A tyrosine set among phenylalanines on the β-strands of the target, a DUF4377 domain-containing protein from Bacteroidota, marks an aromatic binding site fringed with glutamates. An 85-residue helical minibinder lies against this surface. All structures and outcomes described here are computational predictions, and none has been checked by experiment.

Target sequence: MKTLITLFTLLSFVFVKDQETLSIKATFFGHEEGFYYFTDFNDNSFFFEGVEAAAKEKFDLTKKSFIGKKFNITYKIETTKGEYGEEYYASIIVDLVMLE

Starting binder: DDELVERLEREFQEAFGGAGDDMSPEELRRLAKRAVRRFRAVLAESGVTPEEYQKLAQKFAKFLIAMLFFRRNRRLLLLARRRRQ

In silico complex, binder last:
């Protein structure tokens, strides 16, 4: 029993290590057709193809009132399958913190 | 790498090459969706690394923002300028 719990914990830890996140501070520019657009303070642009439920619960970025607001954005790059089984990367917001 | 950048530039020009100031928001939205689909396809065919994807995605996002948001803002600014003349 303890050995199985230890193995499960190790397996969970390995899966956590494979889910790397990235962080940026950026201004929200808008939402169009499920894509979310931001620019950081060095004029670098980002578009995100999704928002995880936890972040969506904090801030619903489909609302125009958030345009121009600044956020600390935590996101991940994940692999998605295309129409013919090919894999491509997509950037997904996992957390949002509004900056003052 | 140079071939991939060249191909993406060509794909963007073909997707947005006919985009004028008179395109409706719906037409721009359809072009942007097509461009994202082409961007995904080119990246998938090329086998890029996550680091290469990040660089290319930032360039693509800058282009999309200019087309979707700055084109509309530029048109509005141009109309405001003409009314002040």
């Amino acid at each position: 029993m303890k050995t199985l719990i230890t193995l499960f914990t190790l397996l969970s830890f390995v899966f956590v290590k494979d889910q790397e996140t990235l962080s940026i501070k950026a201004t929200f520019f808008g939402h169009e057709e499920g894509f979310y657009y931001f620019t950081d303070f060095n004029d670098n642009s980002f578009f995100f193809e999704g928002v995880e439920a936890a972040a969506k619960e904090k801030f619903d970025l489909t609302k125009k009132s958030f345009i121009g607001k600044k956020f600390n954005i935590t996101y991940k790059i994940e692999t998605t399958k295309g129409e013919y089984g090919e894999e491509y990367y997509a950037s997904i917001i996992v957390d949002l913190v509004m900056l003052e | 790498d140079d071939e991939l950048v060249e191909r993406l530039e060509r794909e963007f020009q073909e997707a947005f090459g006919g985009a004028g100031d008179d395109m409706s928001p719906e037409e721009l939205r359809r072009l942007a969706k097509r461009a994202v689909r082409r961007f995904r396809a080119v990246l998938a065919e090329s086998g890029v690394t996550p680091e290469e994807y990040q660089k290319l995605a930032q360039k693509f996002a800058k282009f999309l923002i200019a087309m979707l948001f700055f084109r509309r803002n530029r048109r509005l600014l141009l109309l405001a300028r003409r009314r002040r003349q």

That tyrosine, target Tyr37, meets Leu64, Ile65, Leu68 and Phe69 of the binder's third helix, which also reaches target Phe29, Phe47 and Tyr89. The binder's second helix supplies salt bridges to target Glu33 and Glu49. Each mutant is compared with the parent sequence, meaning the best design up to that point.

## Mutant 1: T49V, R72E

These swaps leave the ranking essentially unchanged and are not kept. Binder loop residue 49 only grazes target Tyr89 as either threonine or valine, and residue 72, in the fourth helix, has no steady partner with either charge. Elsewhere, binder Arg29 loses its salt bridge to target Glu33.

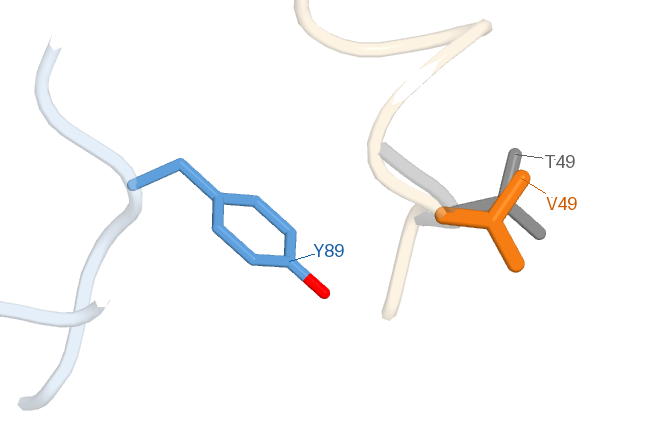
T49V beside target Tyr89, with the old side chain in gray, the new one in orange and the target in blue. These views use one predicted model apiece and draw its polar contacts as dashes; only those that persist from model to model count as bonds in the text.

## Mutant 2: R40Y, F60W

This pair is strongly disfavored by the calculation. In the parent sequence, binder Arg40 pairs with target Glu49 and leans on Tyr88, while binder Phe60 rests on target Phe47. The mutant cannot be placed reliably; the missing charge and the larger ring are both possible causes.

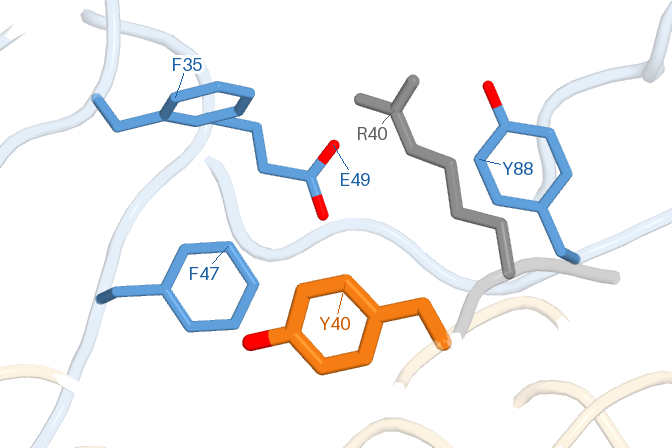
R40Y overlaid on the parent's pose, near target Phe35, Phe47, Glu49 and Tyr88.

## Mutant 3: P50N, Q58K, A61V, F70I

The mutant ranks far worse. The binder's original Pro50, Gln58 and Phe70 touch target Tyr89, Phe46 and Phe29, respectively, and its Ala61 sits against the target strand from Ser45 to Phe47. A branched valine may crowd that strand, but no dependable complex emerges to show it.

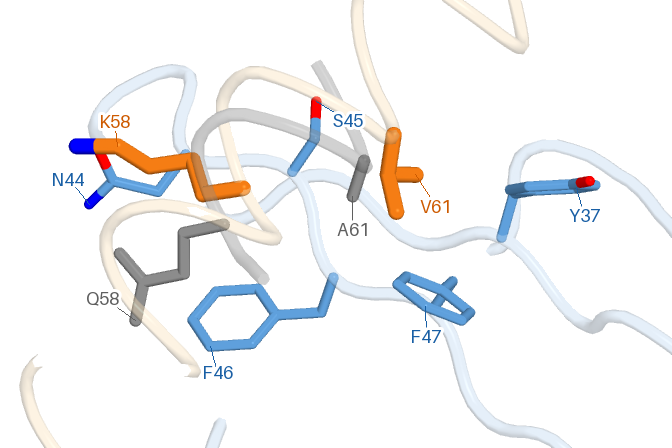
A61V and Q58K beside target Tyr37 and the strand from Asn44 to Phe47.

## Mutant 4: V36I, A61N

Together these swaps are predicted to be severely damaging, leaving the binder's position uncertain. Both enlarge a small side chain in contact with aromatic rings: binder Val36 against target Phe35, and binder Ala61 against target Phe46 and Phe47. Limited room at position 61 would fit this mutant and the previous one, although neither isolates it.

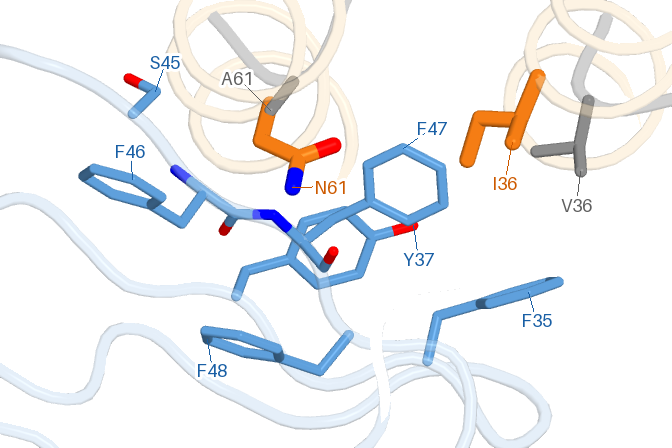
A61N and V36I overlaid on the parent's pose, with target Phe35, Tyr37 and Ser45 to Phe48.

## Mutant 5: K33R, A57S, I65M, L68F

This combination is predicted to stabilize the complex and becomes the parent sequence. Binder Met65 keeps isoleucine's contacts with target Phe29 and Tyr37 and extends to Phe38 and Ser45, as suits a longer, flexible side chain. Binder Arg33 forms a salt bridge with target Glu33, which the lysine only lay against.

Binder residue 68 shifts from target Tyr37 to Glu32, while Ser57, like the alanine it replaces, just brushes target Phe47. Binder Val48 also gains a backbone hydrogen bond to target Tyr89, and binder Leu64 reaches target Phe47. No single swap can be given the credit.

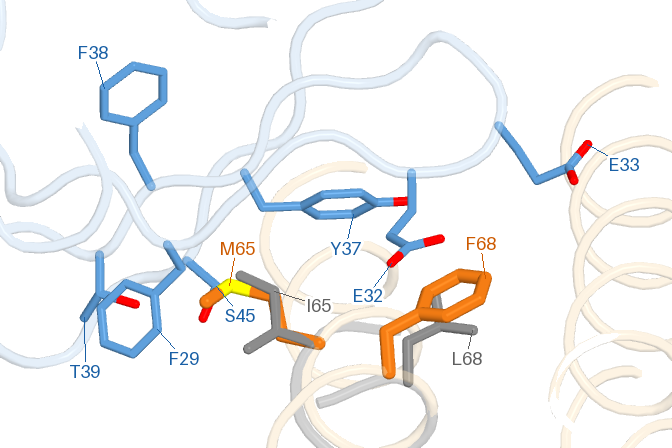
I65M and L68F, with the old binder overlaid on the new pose, near target Phe29, Glu32, Tyr37, Phe38 and Ser45.

## Mutant 6: D1E, L64A

With these swaps the modelled interface deteriorates. Binder Ala64 still touches target Tyr37 but falls short of Phe47, and the hydrogen bond from binder Val48 to target Tyr89 disappears. Binder Val36 and Phe39 pick up contact with target Phe47, apparently without compensating. Since binder residue 1 has no lasting target contact in either form, the shortened side chain is the likelier cause.

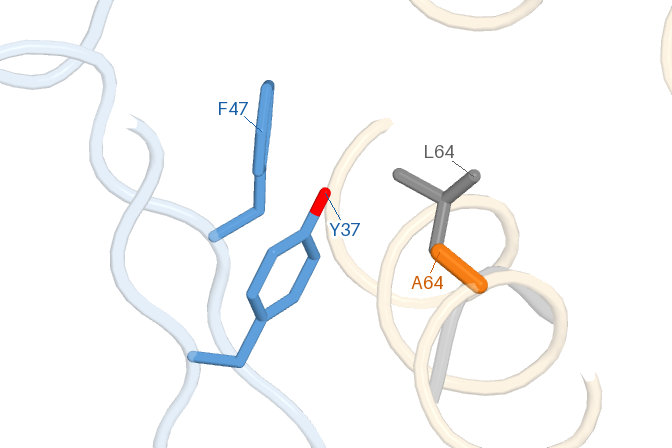
L64A next to target Tyr37 and Phe47.

## Mutant 7: R40K, M65E

The pair is predicted to destabilize the complex. Binder Lys40 preserves the salt bridge to target Glu49, trading contact with Tyr88 for a hydrogen bond to the Tyr89 backbone. Binder Glu65 stays on target Phe29 and hydrogen-bonds to Thr39 and Ser45, but leaves Tyr37 and Phe38. The new bonds may not repay the lost packing and the cost of putting a charge among aromatic rings.

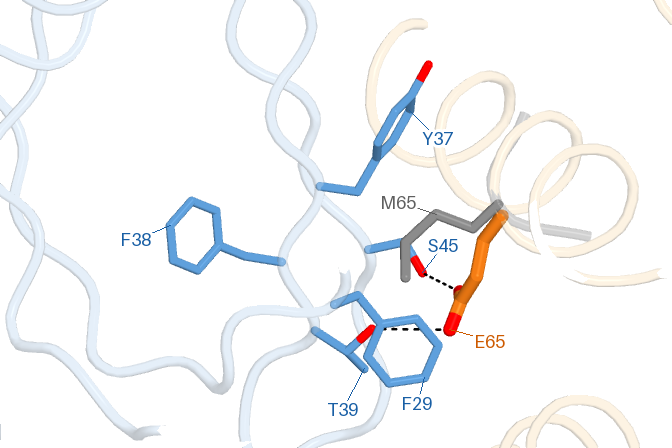
M65E among target Phe29, Tyr37, Phe38, Thr39 and Ser45.

## Mutant 8: R40V, F69R

The calculation heavily disfavors this mutant and finds no trustworthy arrangement for it. Valine at binder position 40 cannot reproduce arginine's salt bridge to target Glu49. At binder position 69, a charged chain replaces the ring that covered target Phe29, Gly30, Glu32 and Tyr37. Either loss could be responsible.

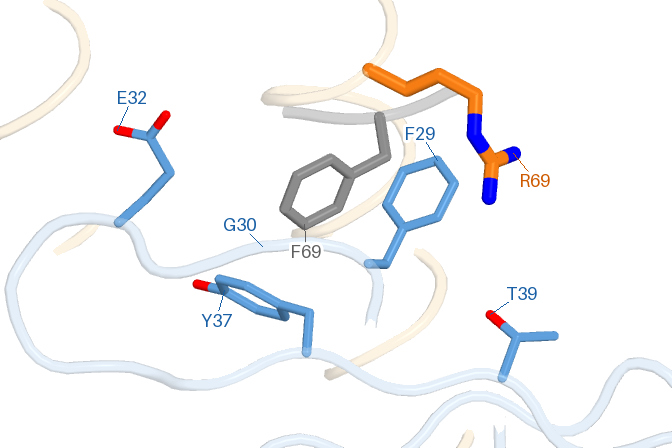
F69R near target Phe29, Gly30, Glu32 and Tyr37.

## Mutant 9: L28R, F63Y

This mutant ranks better, and both swaps join the parent sequence. Binder positions 28 and 63, in the second and third helices, make no persistent target contact before or after, and binder Arg29 loses a salt bridge to target Glu32. The contacts do not explain the gain.

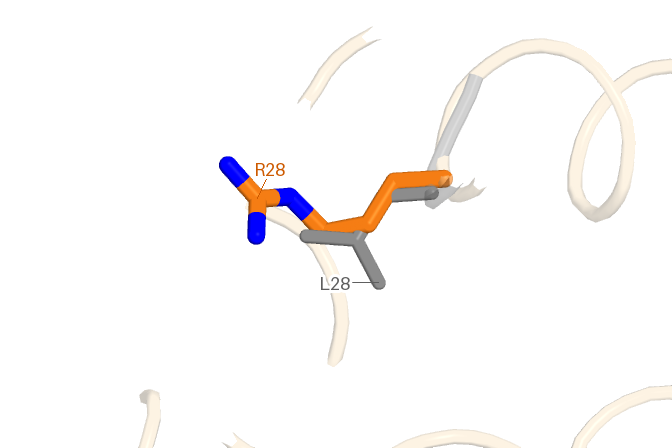
L28R, with no target residue near enough to be drawn.

## Mutant 10: F68N, F69Y

Here the modelled interface deteriorates sharply. Both binder phenylalanines touched target Glu32, with Phe69 also covering target Phe29, Gly30 and Tyr37; neither replacement holds a steady contact. A new hydrogen bond from binder Asn73 to the target Phe29 backbone does not rescue the mutant. This end of the third helix seems to prefer nonpolar side chains, though the two swaps cannot be separated.

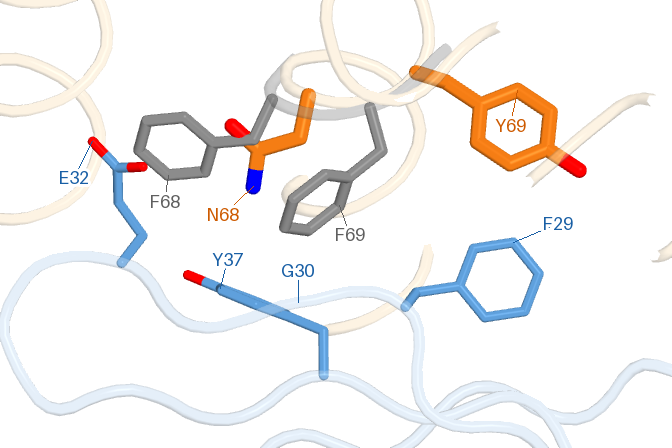
F69Y and F68N beside target Phe29, Gly30, Glu32 and Tyr37.

## Mutant 11: V36R, T49I, A61M, F68Y

These swaps are predicted to destabilize the complex greatly. Binder Arg36 adds a salt bridge to target Glu33, binder Tyr68 adds contact with target Tyr37, and binder residue 49 remains peripheral. However, binder Met61 loses alanine's contact with target Phe46, binder Phe60 and Phe69 leave target Phe47 and Phe29, and binder Tyr53 no longer hydrogen-bonds to target Ser91. Losses spread along the third helix suggest that the larger residue at 61 disturbs its seating.

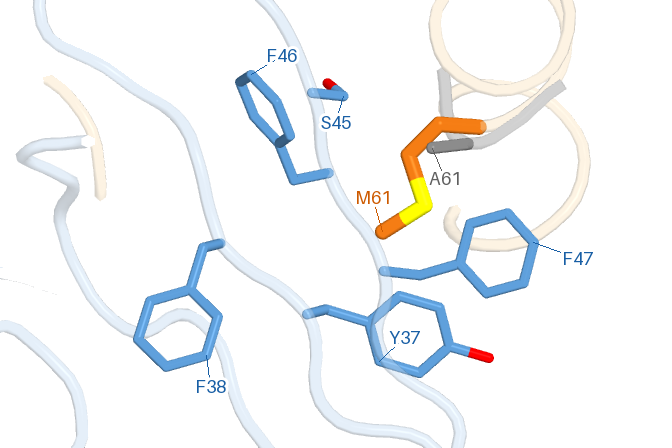
A61M facing target Tyr37, Phe38 and Ser45 to Phe47.

## Mutant 12: S57E, Q58H, L64Y, F70Q

This set ranks much worse, with no well-defined binding mode. In the parent sequence, binder Ser57, Gln58 and Leu64 lie by target Phe46 or Phe47, and binder Phe70 meets target Phe29. Added bulk and charge over the strand, or loss of the ring at 70, could account for the decline.

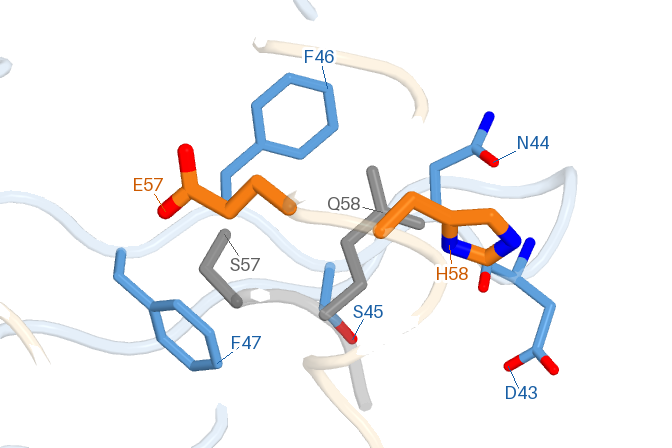
Q58H and S57E along target Asp43 to Phe47.

## Mutant 13: P50L, Q58N, K62L, M65I

The combination is predicted to be highly damaging. Binder Leu50 gains target Ile77, but the shorter Asn58 only skims target Phe46, and binder residue 62 stays marginal. Binder Ile65 retains only target Tyr37 from methionine's footprint. Thinner packing probably contributes, although the starting binder also carried Ile65, so the reversion need not explain the whole drop.

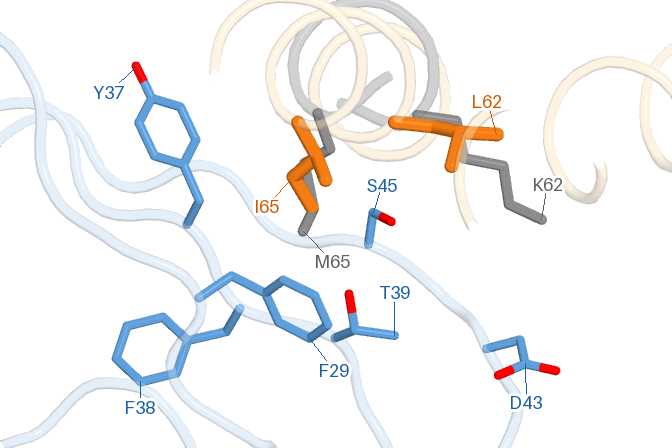
M65I and K62L near target Phe29, Tyr37, Phe38, Asp43 and Ser45.

## Mutant 14: Y53W, K62A, L64A, M65Q

This mutant is strongly disfavored, and its placement is unresolved. Tryptophan lacks the hydroxyl available to binder Tyr53, which hydrogen-bonds to target Ser91 while lying against Ile77 and Tyr89. Binder Lys62 made little contact, but the swaps at 64 and 65 remove nonpolar surface facing target Tyr37, plausibly repeating the problems of mutants 6 and 7.

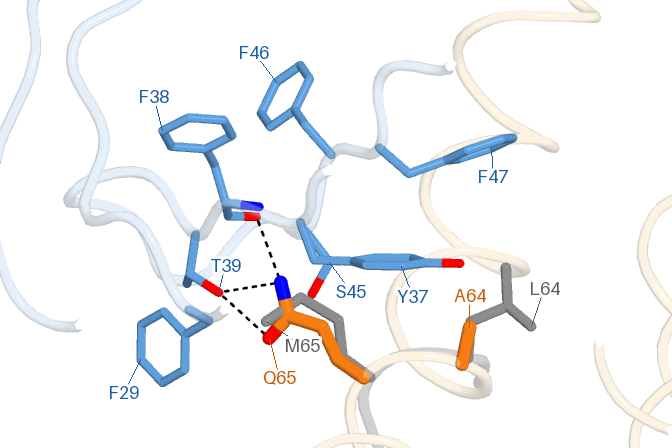
M65Q and L64A over target Phe29, Tyr37, Phe38, Ser45 and Phe47.

## Mutant 15: V36R, A41R

Both arginines together are predicted to be tolerated, ranking about level with the parent sequence, which is retained. Binder Arg36 keeps valine's contact with target Phe35 and bridges to Glu33, while binder Arg41 finds no steady partner. Binder Arg29 switches its salt bridge from target Glu33 to Glu32, so the charges seem to rearrange without net benefit. V36R is thus an unlikely sole cause of the drop in mutant 11.

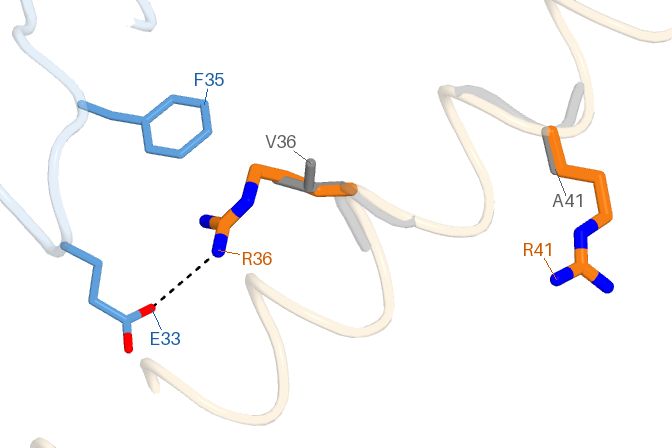
V36R and A41R with target Glu33 and Phe35.

## Mutant 16: R40N, S57Y

The pair ranks far worse and yields no reliable model of the complex. Asparagine at binder position 40 lacks the charge and reach with which arginine engaged target Glu49 and Tyr88. Tyrosine at binder position 57 may also be too large for the space beside target Phe47.

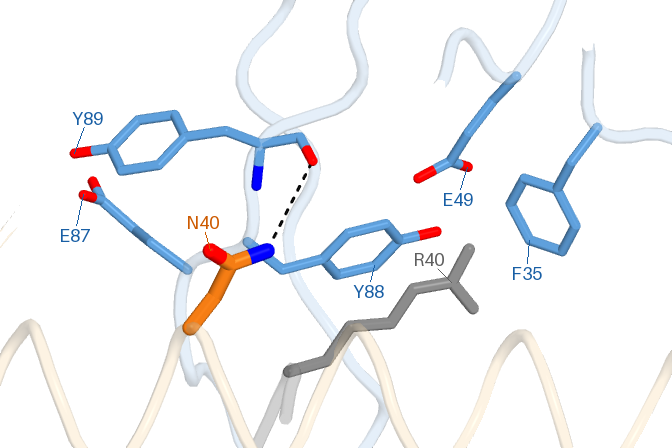
R40N near target Phe35, Glu49, Glu87, Tyr88 and Tyr89.

## The resulting design

The best design is mutant 9, which carries L28R, K33R, A57S, F63Y, I65M and L68F. It ranks far better than the starting binder, and its interface is predicted with confidence.

Final binder: DDELVERLEREFQEAFGGAGDDMSPEERRRLARRAVRRFRAVLAESGVTPEEYQKLSQKFAKYLMAMFFFRRNRRLLLLARRRRQ

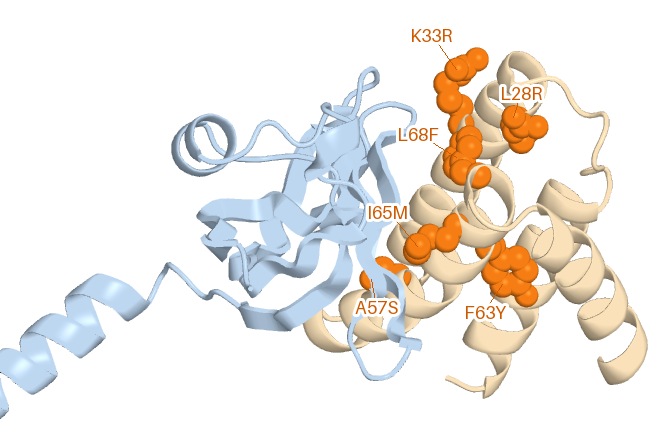
The whole final complex, with the target in pale blue, the binder in pale orange and side chains that differ from the start as orange spheres.

The predictions favor a binder that lays a largely nonpolar helix face across the target's aromatic strands. Because swaps always came in groups, the preference at each position is an inference. The core appears to need a small Ala61 against target Ser45 to Phe47, Leu64 spanning target Tyr37 and Phe47, a long, uncharged Met65 reaching target Phe29, Tyr37 and Phe38, and phenylalanines at 68 and 69 beside target Glu32. Binder Tyr53 adds ring packing on target Tyr89 and a hydrogen bond to target Ser91.

At the rim, the calculation favors positive charge, with binder Arg40 facing target Glu49 and binder Arg29 and Arg33 facing target Glu33; further arginines at 36 and 41 bring no evident gain. The binder changes to avoid, on these predictions, are bulk at 57 or 61, a shortened side chain at 64, polar or charged replacements at 65, 68 and 69, and loss of the positive charge at 40.